Q: A histidine supplies the only aromatic ring in a patch of leucines, alanines and prolines on the target, a DUF2917 domain-containing protein from Andreprevotia. What can a nanobody make of that surface?

The target sequence: MLNDQQHLNIPEQLQALPCGRVVVLPANAQVNVHAGLLWITDDGDQDIVLAAGNSHRGQGRMLAEALEPALFDVDRPDATPVAG

The starting nanobody: EVQLVESGGGLVQPGGSLRLSCTASGMISDEYFRGWYRQAPGNQRELAATINSEGIANYADSVKGRFTISRDKNTVYLQMNSLKPEDTAVYYCHLYDIEDPGGNPNYWGQGTQVTVSS

Folding the sequences together gives this model.
């Protein structure tokens, strides 16, 4: 609840992927790269290399491969907050 | 358990420089991701700079060319040059242990205030 000025610690959900490893990411999620380099493919004919400081919202299922040891987080399409 | 202590924050005029330091209480390896995040009043915490386990540095567009991240053993540094009022924030040191698949791999400092004001 925002009126409490609570600190939402988004970075605690950071994930790492060692070089050469592949992970399946949630459908239609946004990937935010904090370090390293990800090679992302999705169902929407997208094939991109996503560097740190950049974001990408995939279409359908995504595969991410780390071309450099990578640190990233994933924002799902719907994170509905519950008012207290 | 690793504990982080930030230092080097303070009040500086626009165009000035500051160097932040973050020292880990225990031994950390080159395998850790290291980073600096910042949070201005009323905003979410945002990435400023990272350095990955291979020593590759990356920066947010808002700080490229002005900030430099570096590391030495159990310490990570952020050199901040050409500071702007928009850089005013609490700066948090971050470590991520890529080799620890159990437990909580994220470590955060308590933050150090940087204020850029004339």

A: Predictions can suggest an answer, but every structure and outcome here is computed, with no measured affinity behind it. Numbering runs sequentially along each chain, without an antibody scheme. Replacements are always in the binder, and each trial is compared with the working design, the best so far. That is initially the starting nanobody, which has no reliable placement on the target.

Q: Trial 1 changes phenylalanine 33 to isoleucine in CDR1 and asparagine 106 to isoleucine in CDR3. What happens?

A: Computed binding goes down. Both positions now carry branched, nonpolar side chains, but neither version docks convincingly, so contacts cannot say why.

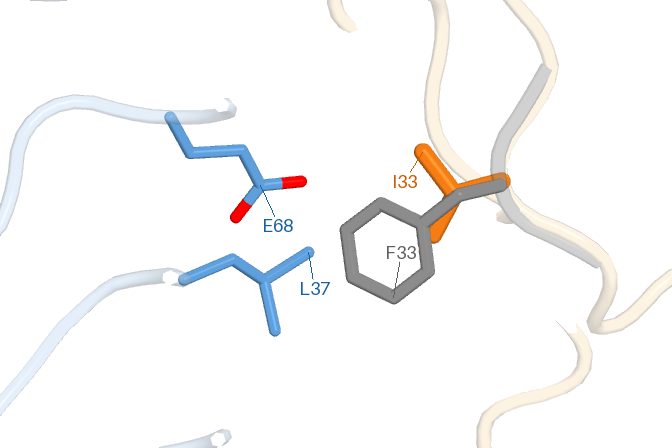
Phenylalanine 33 to isoleucine by target Leu37 and Glu68, with the old binder overlaid on the new pose, the old side chain gray, the new orange and target residues blue. The close-ups each come from a single predicted structure, whose polar contacts are dashed; the description keeps to bonds found in a majority of the models.

Q: Trial 2 takes serine 53 to glycine in CDR2, with isoleucine 98 to aspartate and asparagine 106 to phenylalanine in CDR3?

A: Again computed binding goes down. A charge arrives at 98 and a ring at 106, and the placement stays uncertain.

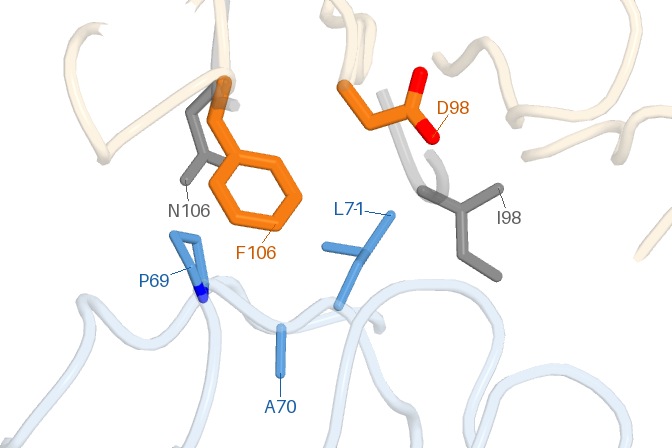
Asparagine 106 to phenylalanine and isoleucine 98 to aspartate by target Pro69, Ala70 and Leu71, old binder overlaid.

Q: What about trial 3: asparagine 52 to leucine, tyrosine 96 to arginine and isoleucine 98 to threonine?

A: It sends computed binding down. CDR2 becomes greasier and CDR3 more polar, with no dependable interface to interpret.

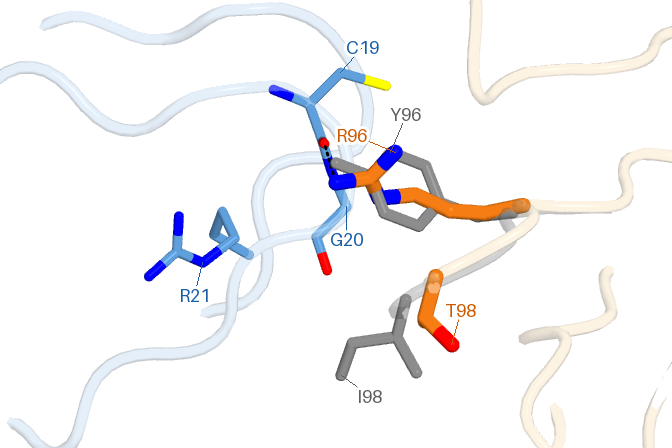
Tyrosine 96 to arginine and isoleucine 98 to threonine by target Cys19, Gly20 and Arg21, old binder overlaid.

Q: And trial 4, threonine 50 to glycine with tyrosine 96 to serine?

A: Computed binding goes down with these smaller residues, and the binder remains unplaced.

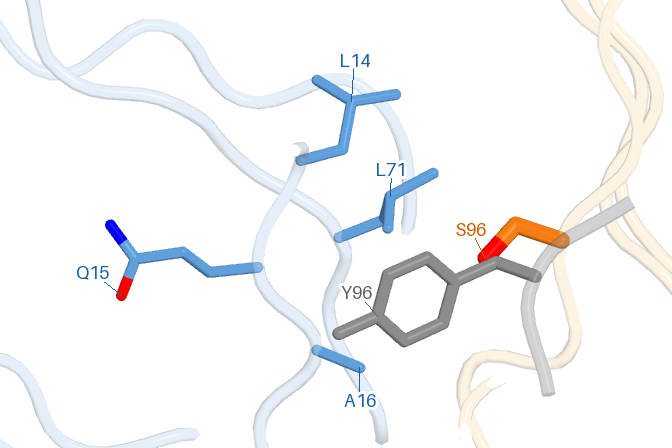
Tyrosine 96 to serine by target Leu14, Gln15, Ala16 and Leu71.

Q: Trial 5 combines phenylalanine 33 to tyrosine, isoleucine 56 to serine and tyrosine 96 to glycine. The result?

A: Computed binding moves down. Hydroxyls appear in CDR1 and CDR2 and a CDR3 ring disappears, but no trustworthy pose emerges.

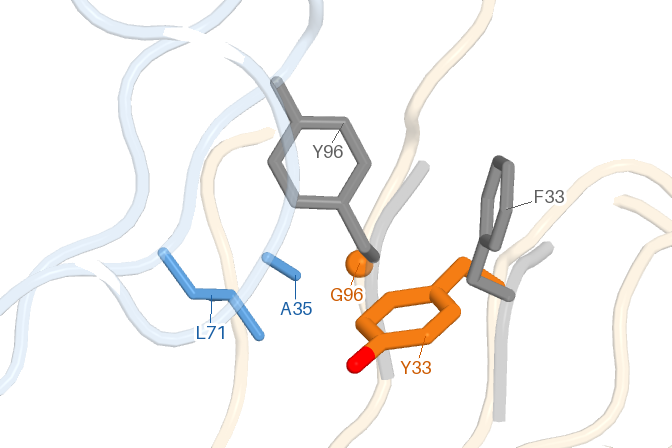
Phenylalanine 33 to tyrosine and tyrosine 96 to glycine by target Ala35 and Leu71, old binder overlaid.

Q: How does trial 6 fare, with phenylalanine 33 to glutamate and asparagine 106 to tryptophan?

A: Down goes computed binding. Trading a ring for a charge in CDR1 while adding one in CDR3 leaves the docking unresolved.

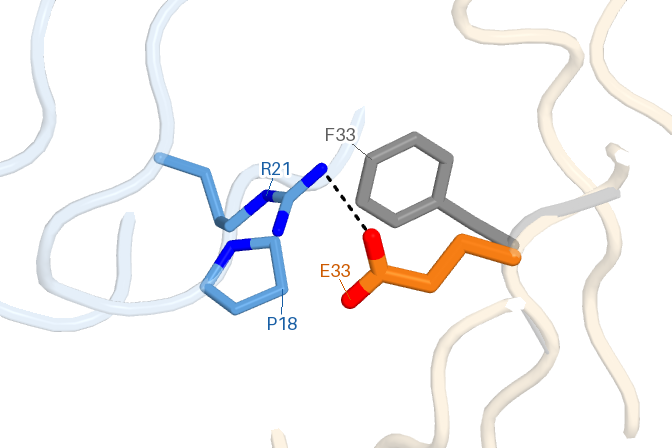
Phenylalanine 33 to glutamate by target Pro18 and Arg21, old binder overlaid.

Q: Trial 7 has phenylalanine 33 to methionine, histidine 94 to tyrosine and tyrosine 96 to valine?

A: Computed binding goes down here too, with no reliable contacts to account for it.

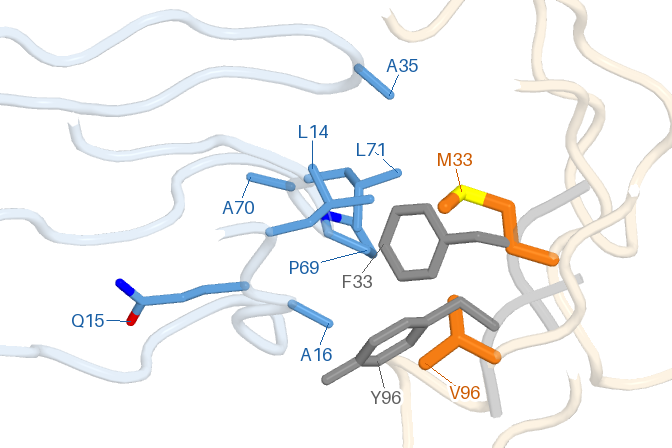
Phenylalanine 33 to methionine and tyrosine 96 to valine by target Leu14 to Ala16, Ala35 and Pro69 to Leu71.

Q: And trial 8: phenylalanine 33 to tyrosine, tyrosine 96 to glycine and isoleucine 98 to valine?

A: This takes computed binding down, and the pose is still in doubt. The starting nanobody remains the working design.

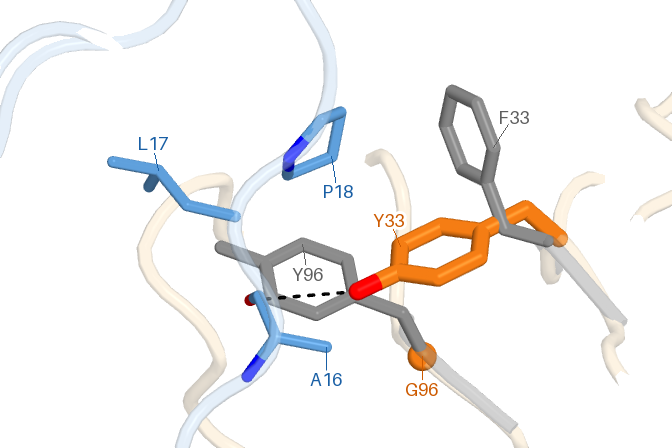
Phenylalanine 33 to tyrosine and tyrosine 96 to glycine by target Ala16, Leu17 and Pro18, old binder overlaid.

Q: Trial 9 brings asparagine 58 to tyrosine in CDR2, with isoleucine 98 to methionine and glutamate 99 to tyrosine in CDR3. What follows?

A: Computed binding goes up, and a credible pose appears. Binder Tyr58 lies against target Ala35, Gly36 and Ala52, whose small size plausibly lets a broad ring come close. Binder Met98, flexible and nonpolar, rests on target Ala16 and Pro18, while Tyr99 finds no lasting partner. Credit cannot be divided among the three, and all enter the working design.

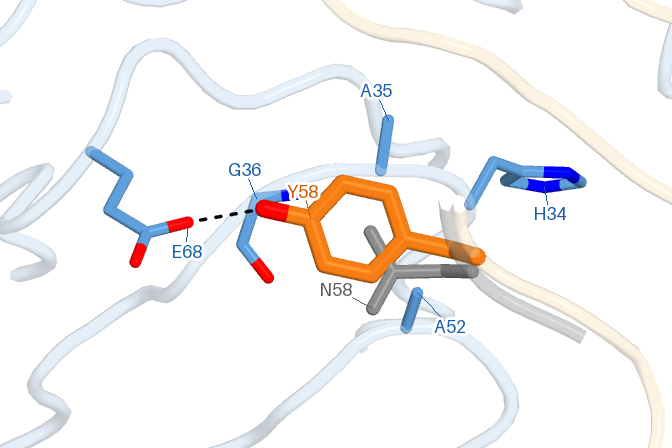
Asparagine 58 to tyrosine by target His34, Ala35, Gly36, Ala52 and Glu68.

Q: What does trial 10 do, with phenylalanine 33 to valine, serine 53 to methionine and glutamate 54 to serine?

A: Computed binding goes sharply down, and the pose becomes unreliable. In the working design, binder Phe33 spans target Ala16, Ala35, Pro69, Ala70 and Leu71. Binder Glu54 leans on target Pro69, which Ser53 only grazes. Valine is probably too small to cover the ring's nonpolar patch, though the CDR2 replacements may contribute.

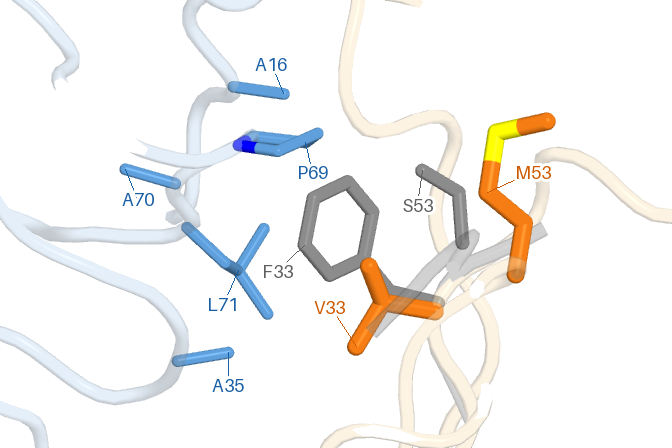
Phenylalanine 33 to valine and serine 53 to methionine, overlaid on the earlier pose, by target Ala16, Ala35 and Pro69 to Leu71.

Q: Trial 11 pairs isoleucine 56 to lysine in CDR2 with glycine 102 to serine in CDR3. The outcome?

A: Computed binding goes up by a wide margin. Binder Ile56 only brushes target Glu68, whereas the positively charged Lys56 forms a salt bridge with it. Position 102 has no stable contact either way, so lysine is the likelier cause. The pose also shifts: binder Tyr37 reaches target Leu14, Thr50 loses its hydrogen bond to the target's His34 backbone, and Glu54 leaves target Pro69. Both replacements are carried forward.

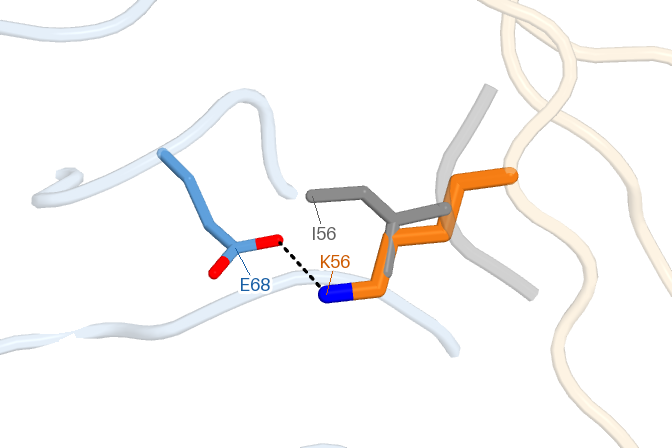
Isoleucine 56 to lysine by target Glu68.

Q: And trial 12, with phenylalanine 33 to methionine, lysine 56 to leucine and histidine 94 to leucine?

A: Computed binding goes far down, leaving no dependable pose. The binder gives up its Phe33 ring, the charge facing target Glu68, and the His94 ring against target Leu14. Any of these losses could matter.

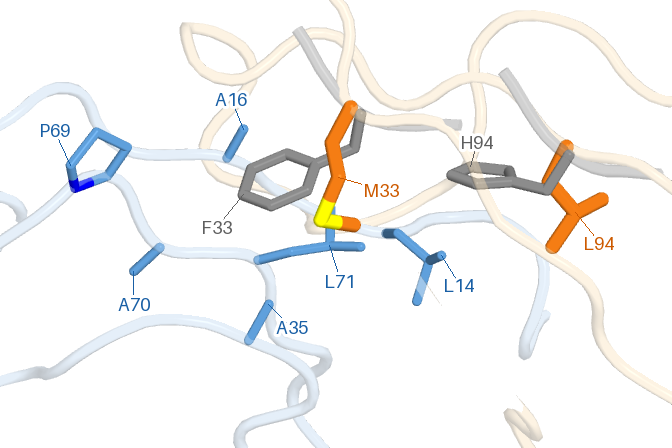
Phenylalanine 33 to methionine and histidine 94 to leucine, overlaid on the earlier pose, by target Leu14, Ala16, Ala35 and Pro69 to Leu71.

Q: Trial 13 tries lysine 56 to aspartate, histidine 94 to phenylalanine and asparagine 106 to phenylalanine?

A: Computed binding goes steeply down. Binder Asp56 loses the salt bridge and may be repelled by target Glu68. Binder position 94 trades target Leu14 for Leu71. Binder Phe106 covers target Leu14, Gln15, Ala16 and Leu71, but cannot make asparagine's hydrogen bond to the Leu14 backbone.

In the shifted pose, binder Leu47 and Thr50 gain contact with target Leu14 and Leu71 respectively, while Tyr37 loses its packing and hydrogen bond with target His34, and Tyr58 leaves target Gly36. The added nonpolar contact apparently cannot repay these losses.

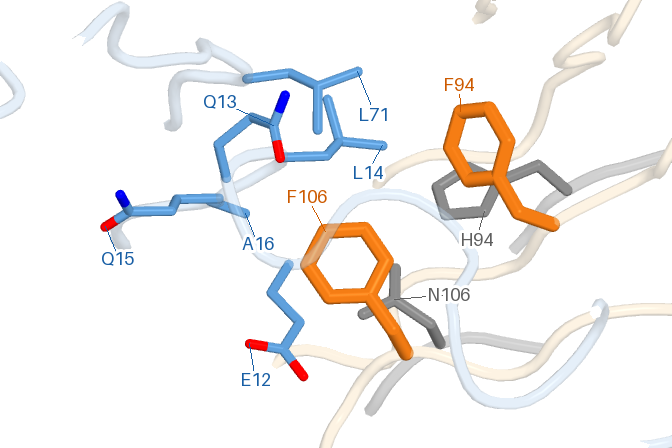
Asparagine 106 to phenylalanine and histidine 94 to phenylalanine by target Glu12 to Ala16 and Leu71.

Q: What comes of trial 14: tyrosine 58 to asparagine, tyrosine 96 to phenylalanine and methionine 98 to isoleucine?

A: Computed binding goes a long way down, and the placement turns uncertain. In the working design, binder Tyr58 both packs and hydrogen-bonds to target Glu68. Binder Tyr96 lies on target Gln15, Ala16 and Leu71, hydrogen-bonding to the Ala16 backbone. Both hydroxyls go, and branched isoleucine may fit target Ala16 and Pro18 less well than methionine.

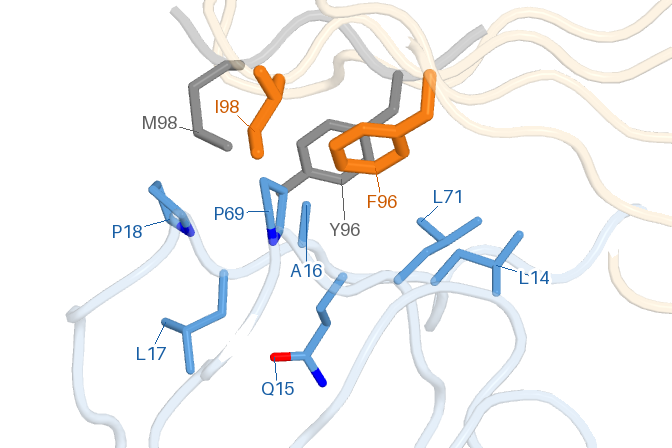
Tyrosine 96 to phenylalanine and methionine 98 to isoleucine by target Leu14 to Pro18, Pro69 and Leu71.

Q: Trial 15 makes just tyrosine 58 to asparagine and tyrosine 96 to phenylalanine. And then?

A: Computed binding still goes far down, although a pose survives, suggesting that binder Met98 helps hold it. Binder Asn58 keeps only target Ala52, losing Ala35, Gly36 and the Glu68 hydrogen bond. Binder Phe96 keeps tyrosine's packing but loses its backbone hydrogen bond. Binder Thr50 regains its bond to the target's His34 backbone, evidently without making up the difference.

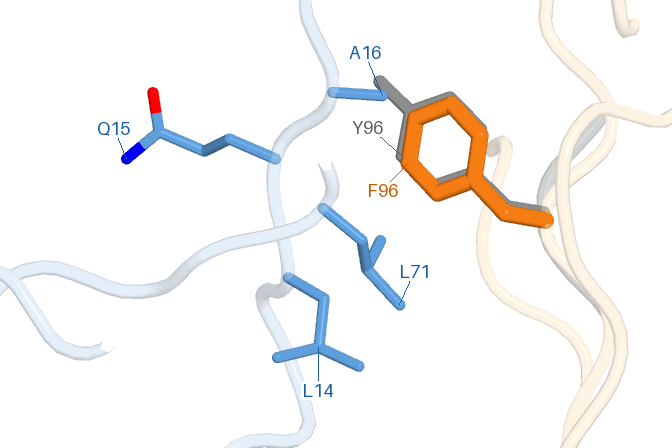
Tyrosine 96 to phenylalanine by target Leu14, Gln15, Ala16 and Leu71.

Q: How about trial 16, tyrosine 32 to valine, histidine 94 to leucine and tyrosine 96 to aspartate?

A: It drives computed binding far down, with no credible docking. Binder Tyr32 in CDR1 covers target Ala16, Pro18 and Pro69 in the working design. Removing that ring and those at 94 and 96 probably strips away too much packing, and aspartate would suit the largely nonpolar surface poorly.

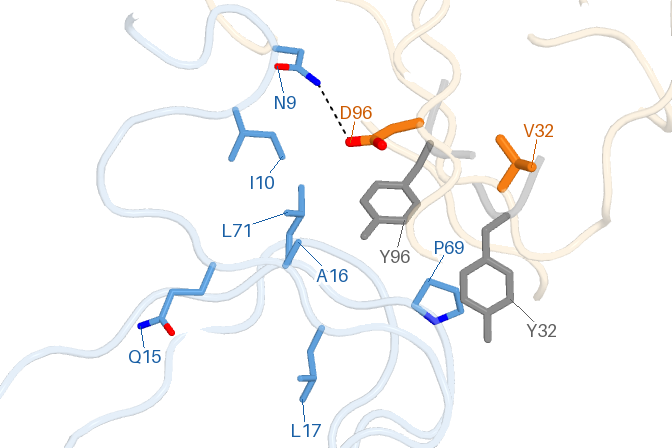
Tyrosine 96 to aspartate and tyrosine 32 to valine by target Asn9, Ile10, Gln15 to Leu17, Pro69 and Leu71.

Q: Trial 17 takes tyrosine 32 to alanine, phenylalanine 33 to leucine and tyrosine 58 to serine?

A: Computed binding goes down heavily, and the pose cannot be trusted. Smaller side chains seem unable to stand in for rings that together cover the target from Pro18 across Pro69 to Gly36.

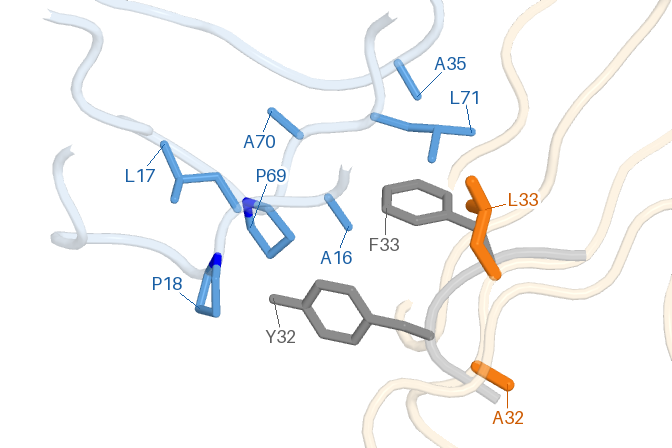
Phenylalanine 33 to leucine and tyrosine 32 to alanine, overlaid on the earlier pose, by target Ala16 to Pro18, Ala35 and Pro69 to Leu71.

Q: What about trial 18, arginine 34 to methionine in CDR1, with glycine 103 to proline and asparagine 104 to aspartate in CDR3?

A: Computed binding goes up. None of these positions holds a stable target contact before or after, so contacts do not explain the gain, though proline might stiffen the loop. The pose shifts and binder Tyr96 loses its hydrogen bond to the target's Ala16 backbone, hinting that this bond is dispensable. All three replacements are kept.

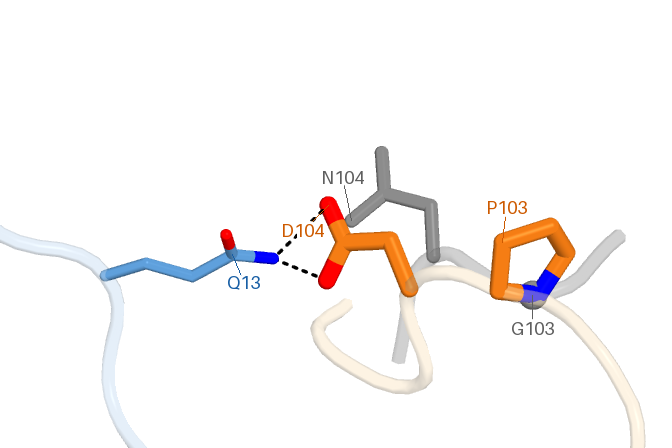
Asparagine 104 to aspartate and glycine 103 to proline by target Gln13.

Q: Which design is best overall?

A: The one from trial 18, which also carries the replacements of trials 9 and 11. Its computed binding is far above the starting nanobody's, with moderate confidence in the interface.

Its sequence: EVQLVESGGGLVQPGGSLRLSCTASGMISDEYFMGWYRQAPGNQRELAATINSEGKAYYADSVKGRFTISRDKNTVYLQMNSLKPEDTAVYYCHLYDMYDPSPDPNYWGQGTQVTVSS

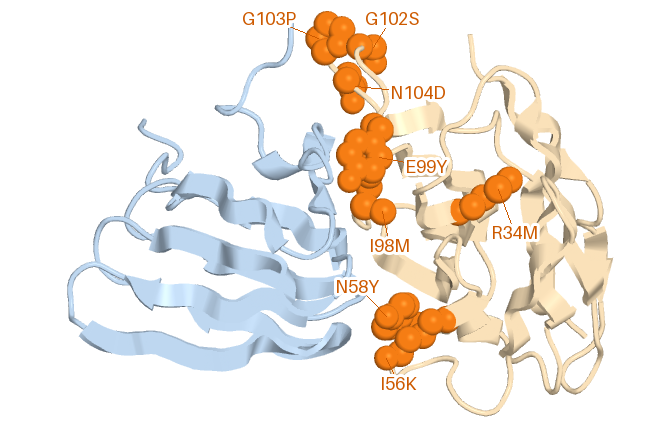
The final complex, with the target pale blue, the binder pale orange and side chains that differ from the start as orange spheres.

Q: So what does this target want from a binder?

A: The predictions favor broad rings over its small and nonpolar residues. Binder Phe33 covers target Ala16, Ala35 and Pro69 to Leu71. Binder Tyr58 covers target Ala35, Gly36 and Ala52, and Tyr96 covers target Leu14 to Ala16 and Leu71. Flexible Met98 lies on target Ala16, Pro18 and Pro69, with Tyr99 also on Pro18. Binder His94 meets both target Leu14 and Leu71. The framework helps too: Tyr37 and Trp108 rest on target Leu14, and Tyr37 and Leu47 on target His34.

They also favor well-placed polar partners: positive Lys56 for target Glu68, Asn106 for the target's Leu14 backbone, and Tyr37 hydrogen-bonding to target His34. They disfavor shrinking the rings at binder positions 32, 33, 58 and 96, removing or reversing the charge at 56, and trading polar bonds for extra nonpolar bulk. Because the replacements come in groups, each single-position preference remains an inference.